# Tuning a nanobody against sperm-associated antigen 1-like

A lone phenylalanine, the only one in the target sequence, sits beside a lysine at a largely helical site. The target is sperm-associated antigen 1-like from Euteleostomi, possibly a single domain of it, and the binder is a nanobody. Every structure and every change in binding described here comes from computation, not measurement.

Target sequence: MDATALTEREKVLVASREKDKGNEAFKANDYEEAVLYYTRSLSVLPTVAGYNNRAQSEIKLQHWHNALNDCQKVLEMEPDNMKALLRRATVLEQQGNYQNAAEDLRNVLQTEPQNITATV

Starting nanobody: QVQLQESGGGLEQPGGSLRLSCATSGVTSSLYIMGWYRQAPGKQRELVATFDRLGIPFYADFVEGRFTISRDNAKNTVYLQMNGLRPEDTAVYYCHALDAGPNGLEFLGYWGQGTQVTVSS

This is the structural model for those sequences.
Amino acid sequence: MDATALTEREKVLVASREKDKGNEAFKANDYEEAVLYYTRSLSVLPTVAGYNNRAQSEIKLQHWHNALNDCQKVLEMEPDNMKALLRRATVLEQQGNYQNAAEDLRNVLQTEPQNITATV
Amino acid sequence: QVQLQESGGGLEQPGGSLRLSCATSGVTSSLYIMGWYRQAPGKQRELVATFDRLGIPFYADFVEGRFTISRDNAKNTVYLQMNGLRPEDTAVYYCHALDAGPNGLEFLGYWGQGTQVTVSS
């Protein structure tokens, strides 16, 4: 992909199509392929959805360090992002860091009624 | 499809007790978090108590040890035992479940219809 040749609108369209391919792979339980497509999407346009979806794919692959990094990128962009907090809590629990996992869950539960959004 | 039905609300005196129940159906093994929220007139809905997916209970600070959340997995039921009731506990209490959506990439919140708890002043 030659990003220097794309307009901003074209970047949005290409990133969206690659994310959709990742979603299709994810639904088929092809999590390594899902990671590949989400990575292509993010290389064109860094997005909260791209990082969140790659994080969940890495969790399915039990790639905890990669999943944590992606969750942290989401939380740098959106500190109250419910999906990233829940996914980070999952990773932290797997690493035995129960105190920080509980803090992430607390933040979700205290803001959840106001900000829950279903996304793909 | 997850469905939640609350019961056990009512009118009580200060210092009294109530036990709320939330029966669930359509629950899947991917259901992450269940608990109780409340909403008083003119206020935002607020967390009261919840279980995380490890079964560890968490309580809002205002509970001050007066309420106990519990569950019976065989009956798919979550309970809130409310002791030491105060007039400021007057609210509609909602059972809530937070679960992954059908494809595992989205989150969905499910709410019951609510049960009224009224504590006389």

Numbering runs sequentially along each chain, without an antibody scheme. Each step mutates the baseline, the best design so far. Residues belong to the nanobody unless assigned to the target.

## The CDR loops

Step 1 puts asparagine in place of Leu98 and tryptophan in place of Phe107, both in CDR3. The starting design has no reliable docking position, so its residues have no assignable contacts. Predicted binding goes down, and the placement stays uncertain.

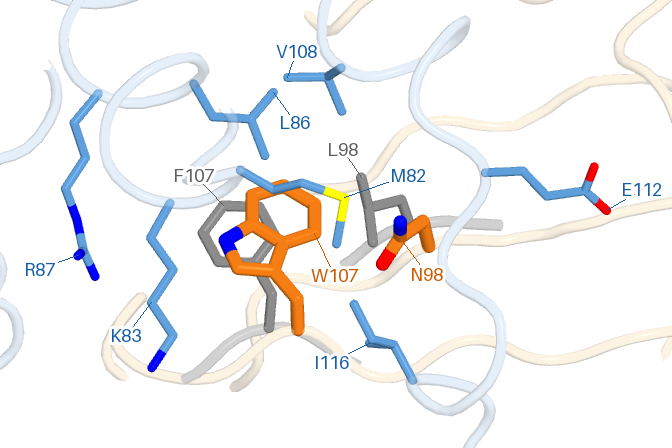
Asn98 and Trp107 near target Met82, Lys83 and Leu86, with old side chains gray, new ones orange and the target blue. These views use one predicted model apiece and draw its polar contacts as dashes; some don't hold up in repeat predictions, and the text doesn't count them.

Step 2 tries isoleucine in place of Leu98 and lysine in place of Phe107. As far as predicted binding goes, the pair is detrimental. No trustworthy contacts emerge to explain why.

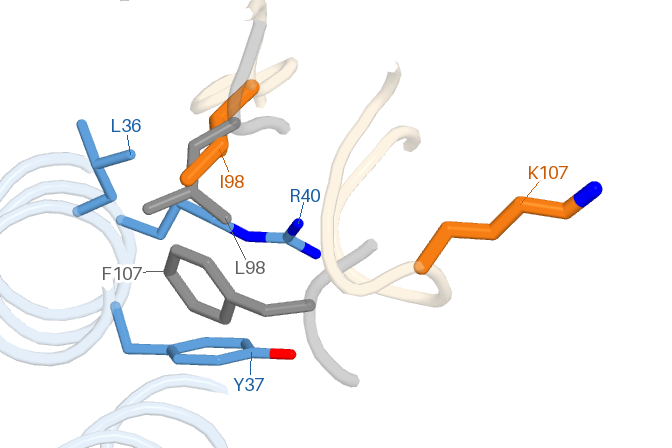
Ile98 and Lys107 near target Leu36, Tyr37 and Arg40, with the old binder laid onto the new pose.

Step 3 introduces asparagine in place of Phe58 in CDR2 and methionine in place of Glu106 in CDR3. With these present, modelled binding is weaker than the baseline's, and docking remains unresolved.

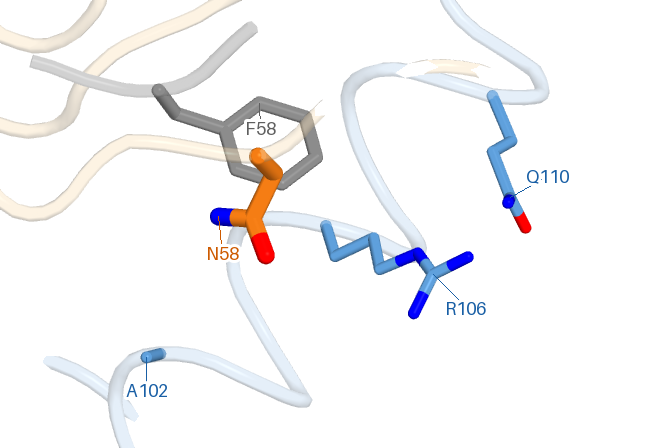
Asn58 near target Ala102, Arg106 and Gln110.

Step 4 uses leucine in place of Asn103 and glycine in place of Leu105, moving a hydrophobic side chain along CDR3. Computed binding falls, again without a dependable pose.

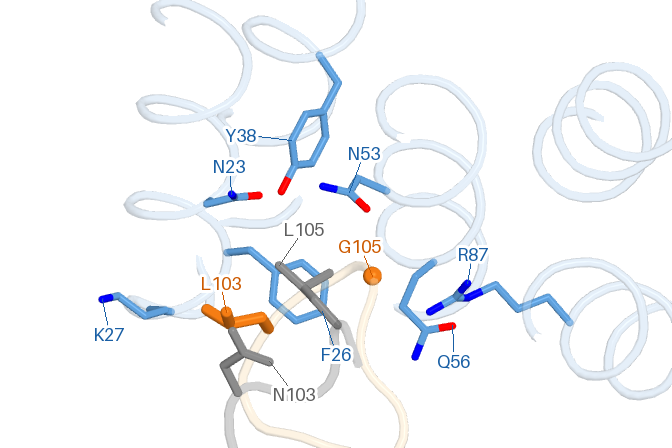
Leu103 and Gly105 near target Asn23, Phe26 and Lys27.

Step 5 puts aspartate in place of Gly109, adding a charge to CDR3. The mutation is predicted to harm binding, and its partners cannot be identified.

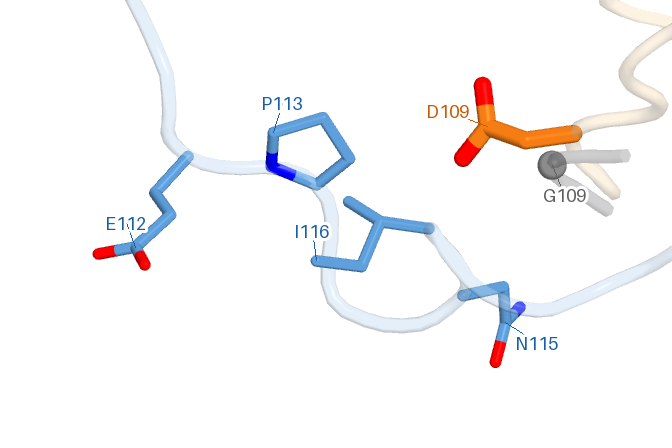
Asp109 near target Glu112, Asn115 and Ile116.

Step 6 brings histidine in place of Phe58 and tryptophan in place of Gly104. Expected binding is weaker than the baseline's, with the placement still in doubt.

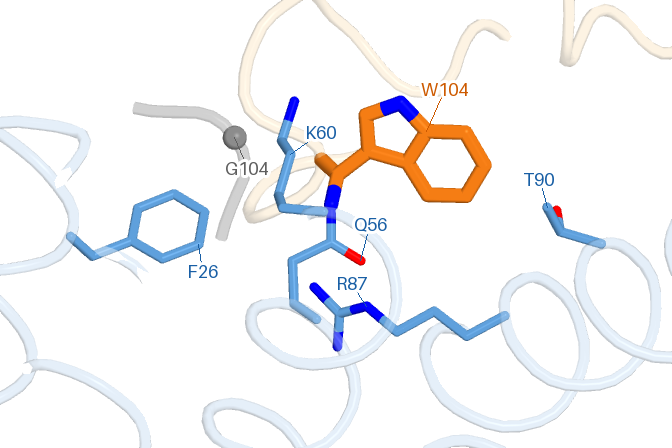
Trp104 near target Phe26, Gln56 and Lys60.

Step 7 puts tyrosine in place of Ile33 in CDR1 and alanine in place of Asp52 in CDR2. Predicted binding goes up, and this becomes the baseline. A credible pose appears: Tyr33 rests against target Leu86 and Leu105 and hydrogen-bonds to the backbone of the former, while Ala52 grazes target Glu93 and Leu105. The ring may supply an anchor, and losing the aspartate may remove repulsion from that glutamate, but the two effects cannot be separated.

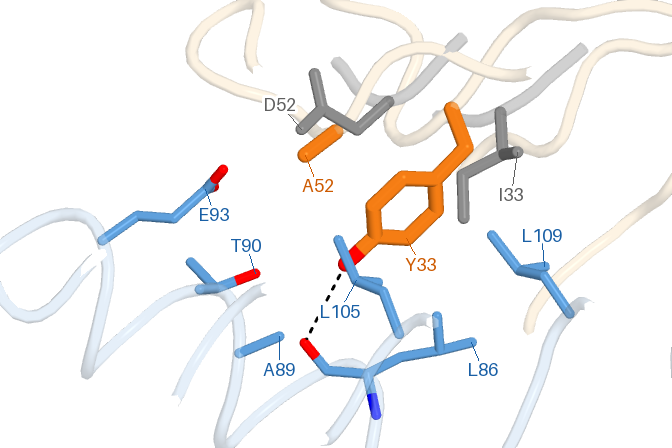
Tyr33 and Ala52 near target Leu86, Glu93 and Leu105.

## The helical face and neighboring strand

Step 8 returns to aspartate in place of Gly109, whose backbone now hydrogen-bonds to that of target Thr117. The mutation is strongly beneficial to predicted binding and is kept. The nanobody shifts, and Asp109 lies against target Thr117 and Ala118. Tyr32 gains packing on target Leu86 and a hydrogen bond to target Thr90, while Tyr33 bonds to the backbone of target Leu105. This reseating of CDR1 may explain the gain. The contrast with step 5 shows how much a mutation depends on its background.

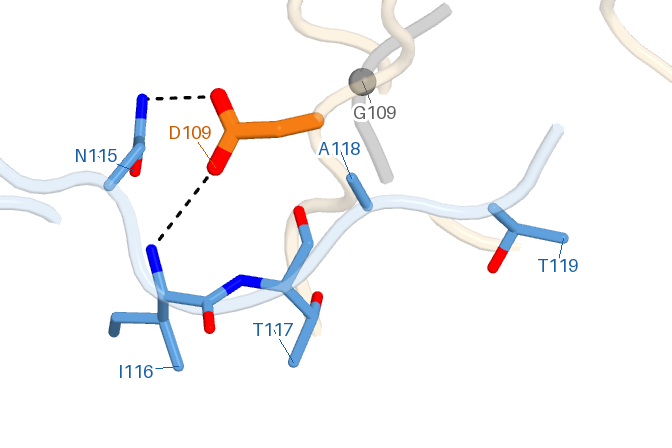
Asp109 beside target Thr117 and Ala118.

Step 9 tries tyrosine in place of Phe58, which leans on target Arg106 and Leu109. With it in place, modelled binding is far weaker than the baseline's. Tyr58 meets target Ala102, Leu105 and Leu109, but the CDR1 contacts gained in step 8 disappear. The extra hydroxyl seems hard to accommodate on this mostly nonpolar patch.

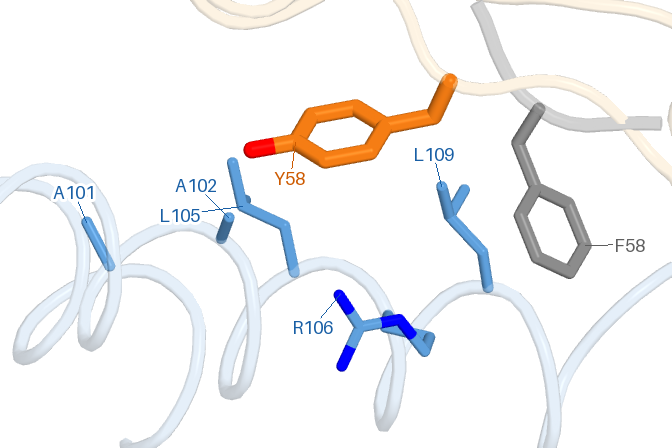
Tyr58 near target Ala102, Leu105 and Leu109.

Step 10 puts asparagine in place of Leu98, which only brushes target Leu86. Predicted binding drops sharply. Asn98 finds no lasting partner, the pose moves, and losses include the salt bridge from Arg53 to target Glu93 and the packing of Tyr33 on target Leu105. The leucine may support the loop's shape more than its light contact suggests.

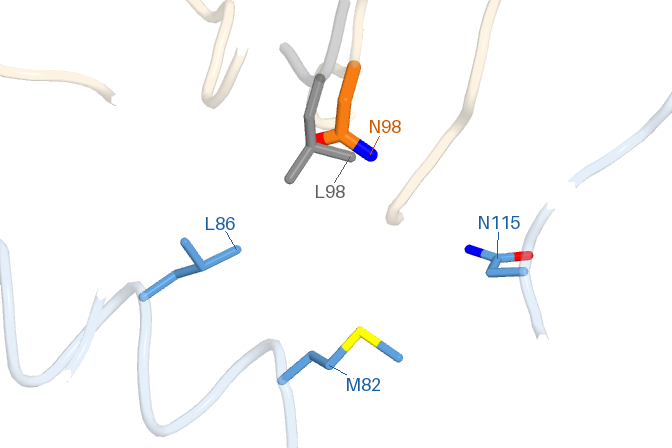
Asn98 near target Met82, Leu86 and Asn115.

Step 11 uses valine in place of Ile56, a CDR2 residue resting on target Ala102. For computed binding, this is highly detrimental. The variant has no reliable pose, so contacts cannot explain why one methylene matters so much here.

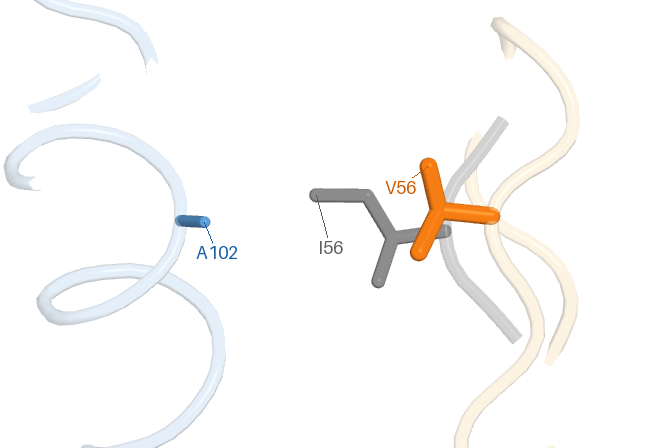
Val56 near target Ala102, with the variant laid onto the earlier design's pose.

## CDR3 and the area around the target's lysines

Step 12 introduces aspartate in place of both Asn103 and Glu106. The asparagine skims target Phe26 and Lys27, and the glutamate forms a salt bridge with target Lys83. Predicted binding is stronger than the baseline's, so both mutations stay. Asp103 settles against target Lys27, and the shorter Asp106 preserves the bridge. Acidic side chains plausibly suit these lysines, though neither mutation is tested alone.

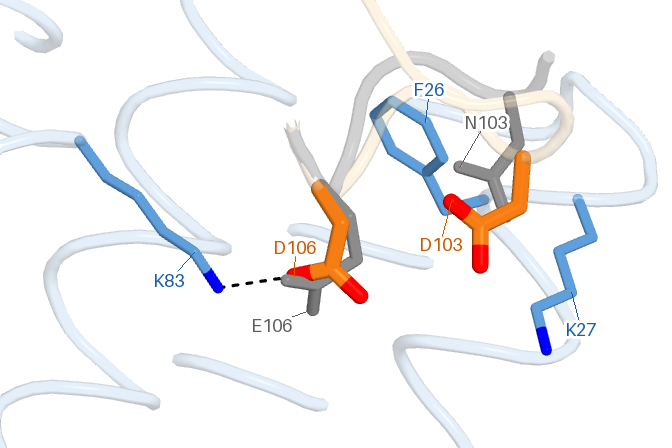
Asp103 and Asp106 with target Phe26, Lys27 and Lys83.

Step 13 puts alanine in place of Asp99, which has no stable contact with the target. Modelled binding stays put, and the baseline is unchanged. Ala99 also makes no lasting contact. The hydrogen bond from Tyr32 to target Thr90 disappears, suggesting that this bond alone is not decisive.

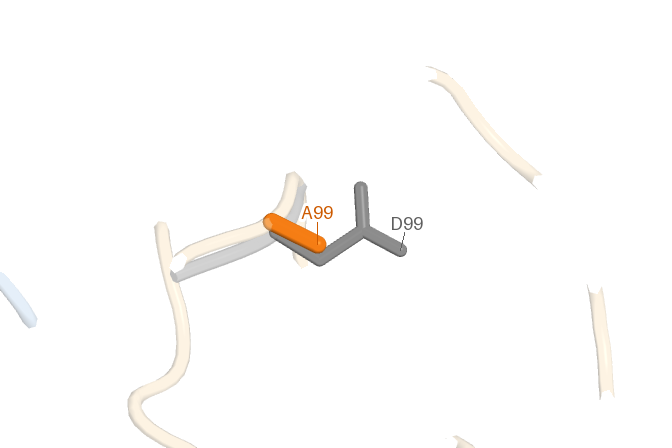
Ala99, with no target residue close enough to draw.

Step 14 combines leucine in place of Phe58 with glutamine in place of Gly104. The ring covers target Leu105, Arg106 and Leu109, while the glycine lightly meets target Phe26, Gln56 and Arg87. The pair is predicted to be very damaging to binding. Gln104 hydrogen-bonds to target Lys60, but Leu58 leaves target Leu109, the pose shifts, and the CDR1 contacts from step 8 are lost. Either mutation could be responsible.

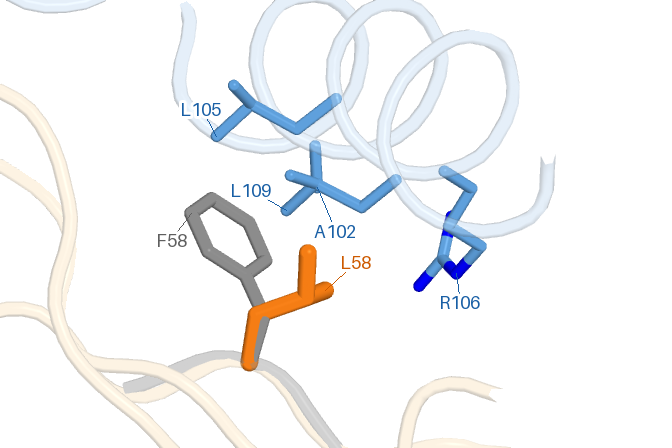
Leu58 near target Ala102, Leu105, Arg106 and Leu109, with the old binder laid onto the new pose.

## CDR2 and its surroundings

Step 15 puts isoleucine in place of Pro57 and serine in place of Gly101, neither of which steadily touches the target. With both in place, expected binding is stronger, giving a new baseline. The pose adjusts, and Ile57 forms a backbone hydrogen bond with the backbone of target Thr119, while Asp109 loses packing on that strand. Unlike proline, isoleucine has an amide hydrogen to donate, which may favor strand pairing. Ser101 makes no steady contact, but an indirect contribution remains possible.

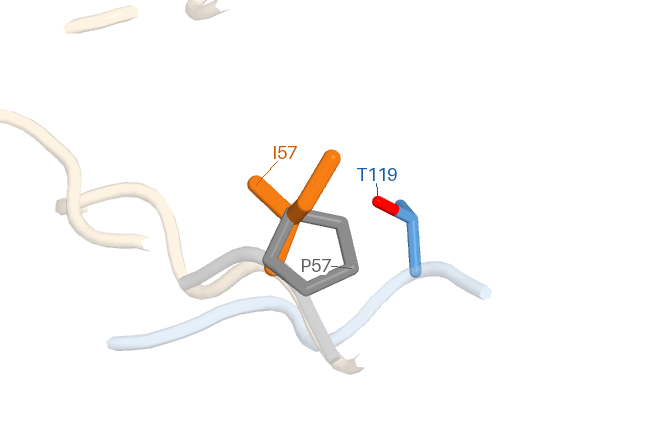
Ile57 beside target Thr119.

Step 16 tries glycine in place of Thr50, which sits against target Leu109, and isoleucine in place of Gly55, which grazes target Thr119 and Val120. Predicted binding goes down. Ile55 reaches target Tyr98 and Val120, but Gly50 loses its contact, and Tyr33 gives up its hydrogen bond and its packing on target Leu86 and Val108. Gains at the rim apparently fail to offset losses at the center.

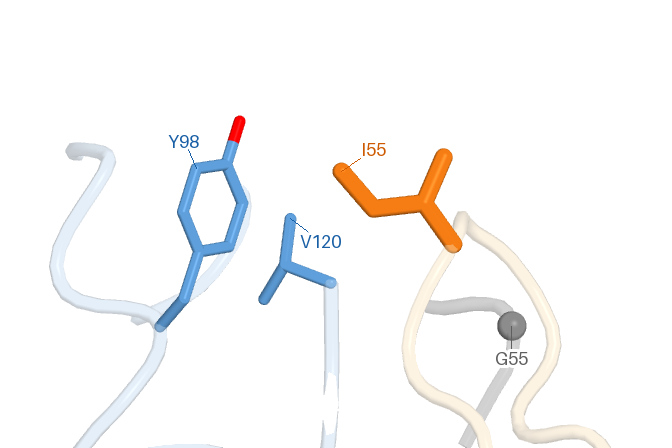
Ile55 near target Tyr98 and Val120.

Step 17 uses valine in place of both Met34, a CDR1 residue with no steady target contact, and Ile56, still against target Ala102. As far as computed binding goes, the pair is neutral, and it is not kept. Val34 finds no partner, Val56 only skims target Ala102, and Ala52 regains packing on target Leu105. The tolerance absent in step 11 could reflect the newer baseline or Val34.

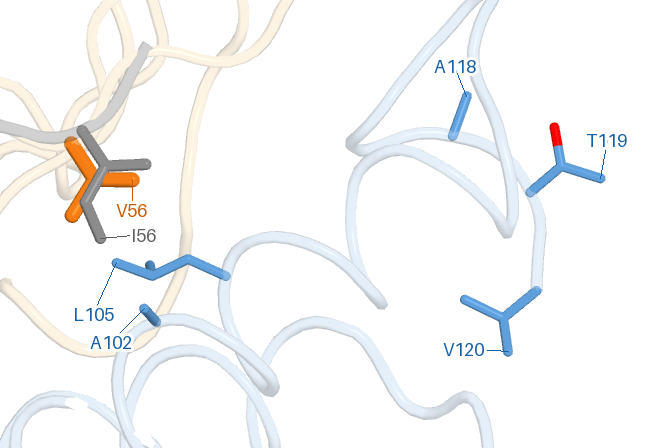
Val56 near target Ala102, Leu105 and Thr119.

Step 18 puts asparagine in place of Ile56, on target Ala102, and valine in place of Leu105. That CDR3 leucine nestles against target Asn23, Phe26 and Asn53, its backbone bonding to target Arg87. Modelled binding is far weaker than the baseline's. Asn56 hydrogen-bonds to target Glu93, and Val105 retains none of the leucine's packing, bonding instead through its backbone to target Lys83. The pose shifts, CDR1 loses contacts, and Arg53 approaches the like-charged target Lys60. New polar bonds seem a poor exchange for the lost nonpolar fit.

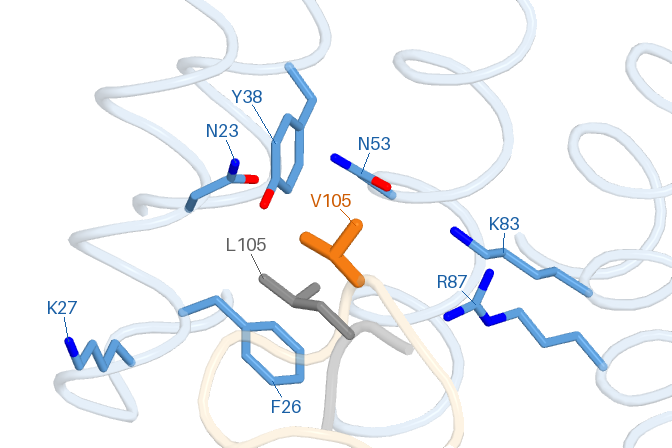
Val105 near target Phe26, Lys83 and Arg87.

## What the target asks of a binder

The best design comes from step 15 and carries Tyr33, Ala52, Ile57, Ser101, Asp103, Asp106 and Asp109. It has a confidently modelled interface and far better predicted binding than the start.

Final nanobody: QVQLQESGGGLEQPGGSLRLSCATSGVTSSLYYMGWYRQAPGKQRELVATFARLGIIFYADFVEGRFTISRDNAKNTVYLQMNGLRPEDTAVYYCHALDASPDGLDFLDYWGQGTQVTVSS

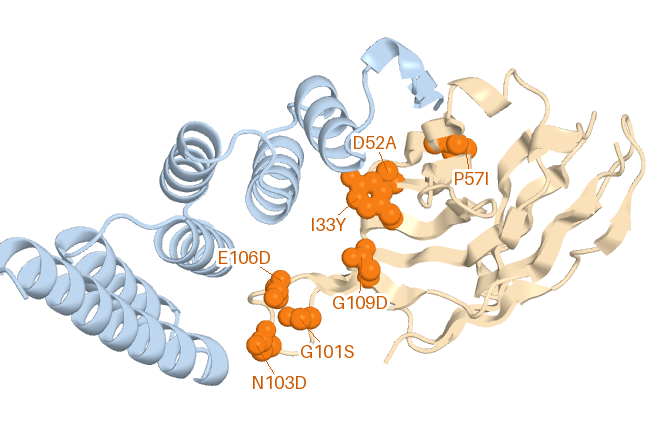
The final complex, with the target pale blue, the nanobody pale orange and side chains that differ from the start as orange spheres.

The predictions favor aromatic cover for the target's helical leucines: Tyr32 and Phe107 on target Leu86, Phe58 on target Leu105 and Leu109, and Tyr33 across all three. Hydrophobic Leu98, Ile56 and Leu105 complement target Met82, Ala102 and Phe26, respectively.

Around this core, the models favor Arg53 opposite target Glu93, and aspartates at 103 and 106 beside target Lys27 and Lys83. Along the target's strand, they favor backbone pairing, from Ile57 to target Thr119 and Tyr59 to target Thr117, continued by framework Asp61 at target Asn115. Asp109 helps only on a later background, and its role may be indirect.

The predictions argue against replacing Phe58, even with tyrosine, or making position 98 polar, and shortening Ile56 is risky. Above all, they disfavor new contacts that come at the cost of unseating Tyr33.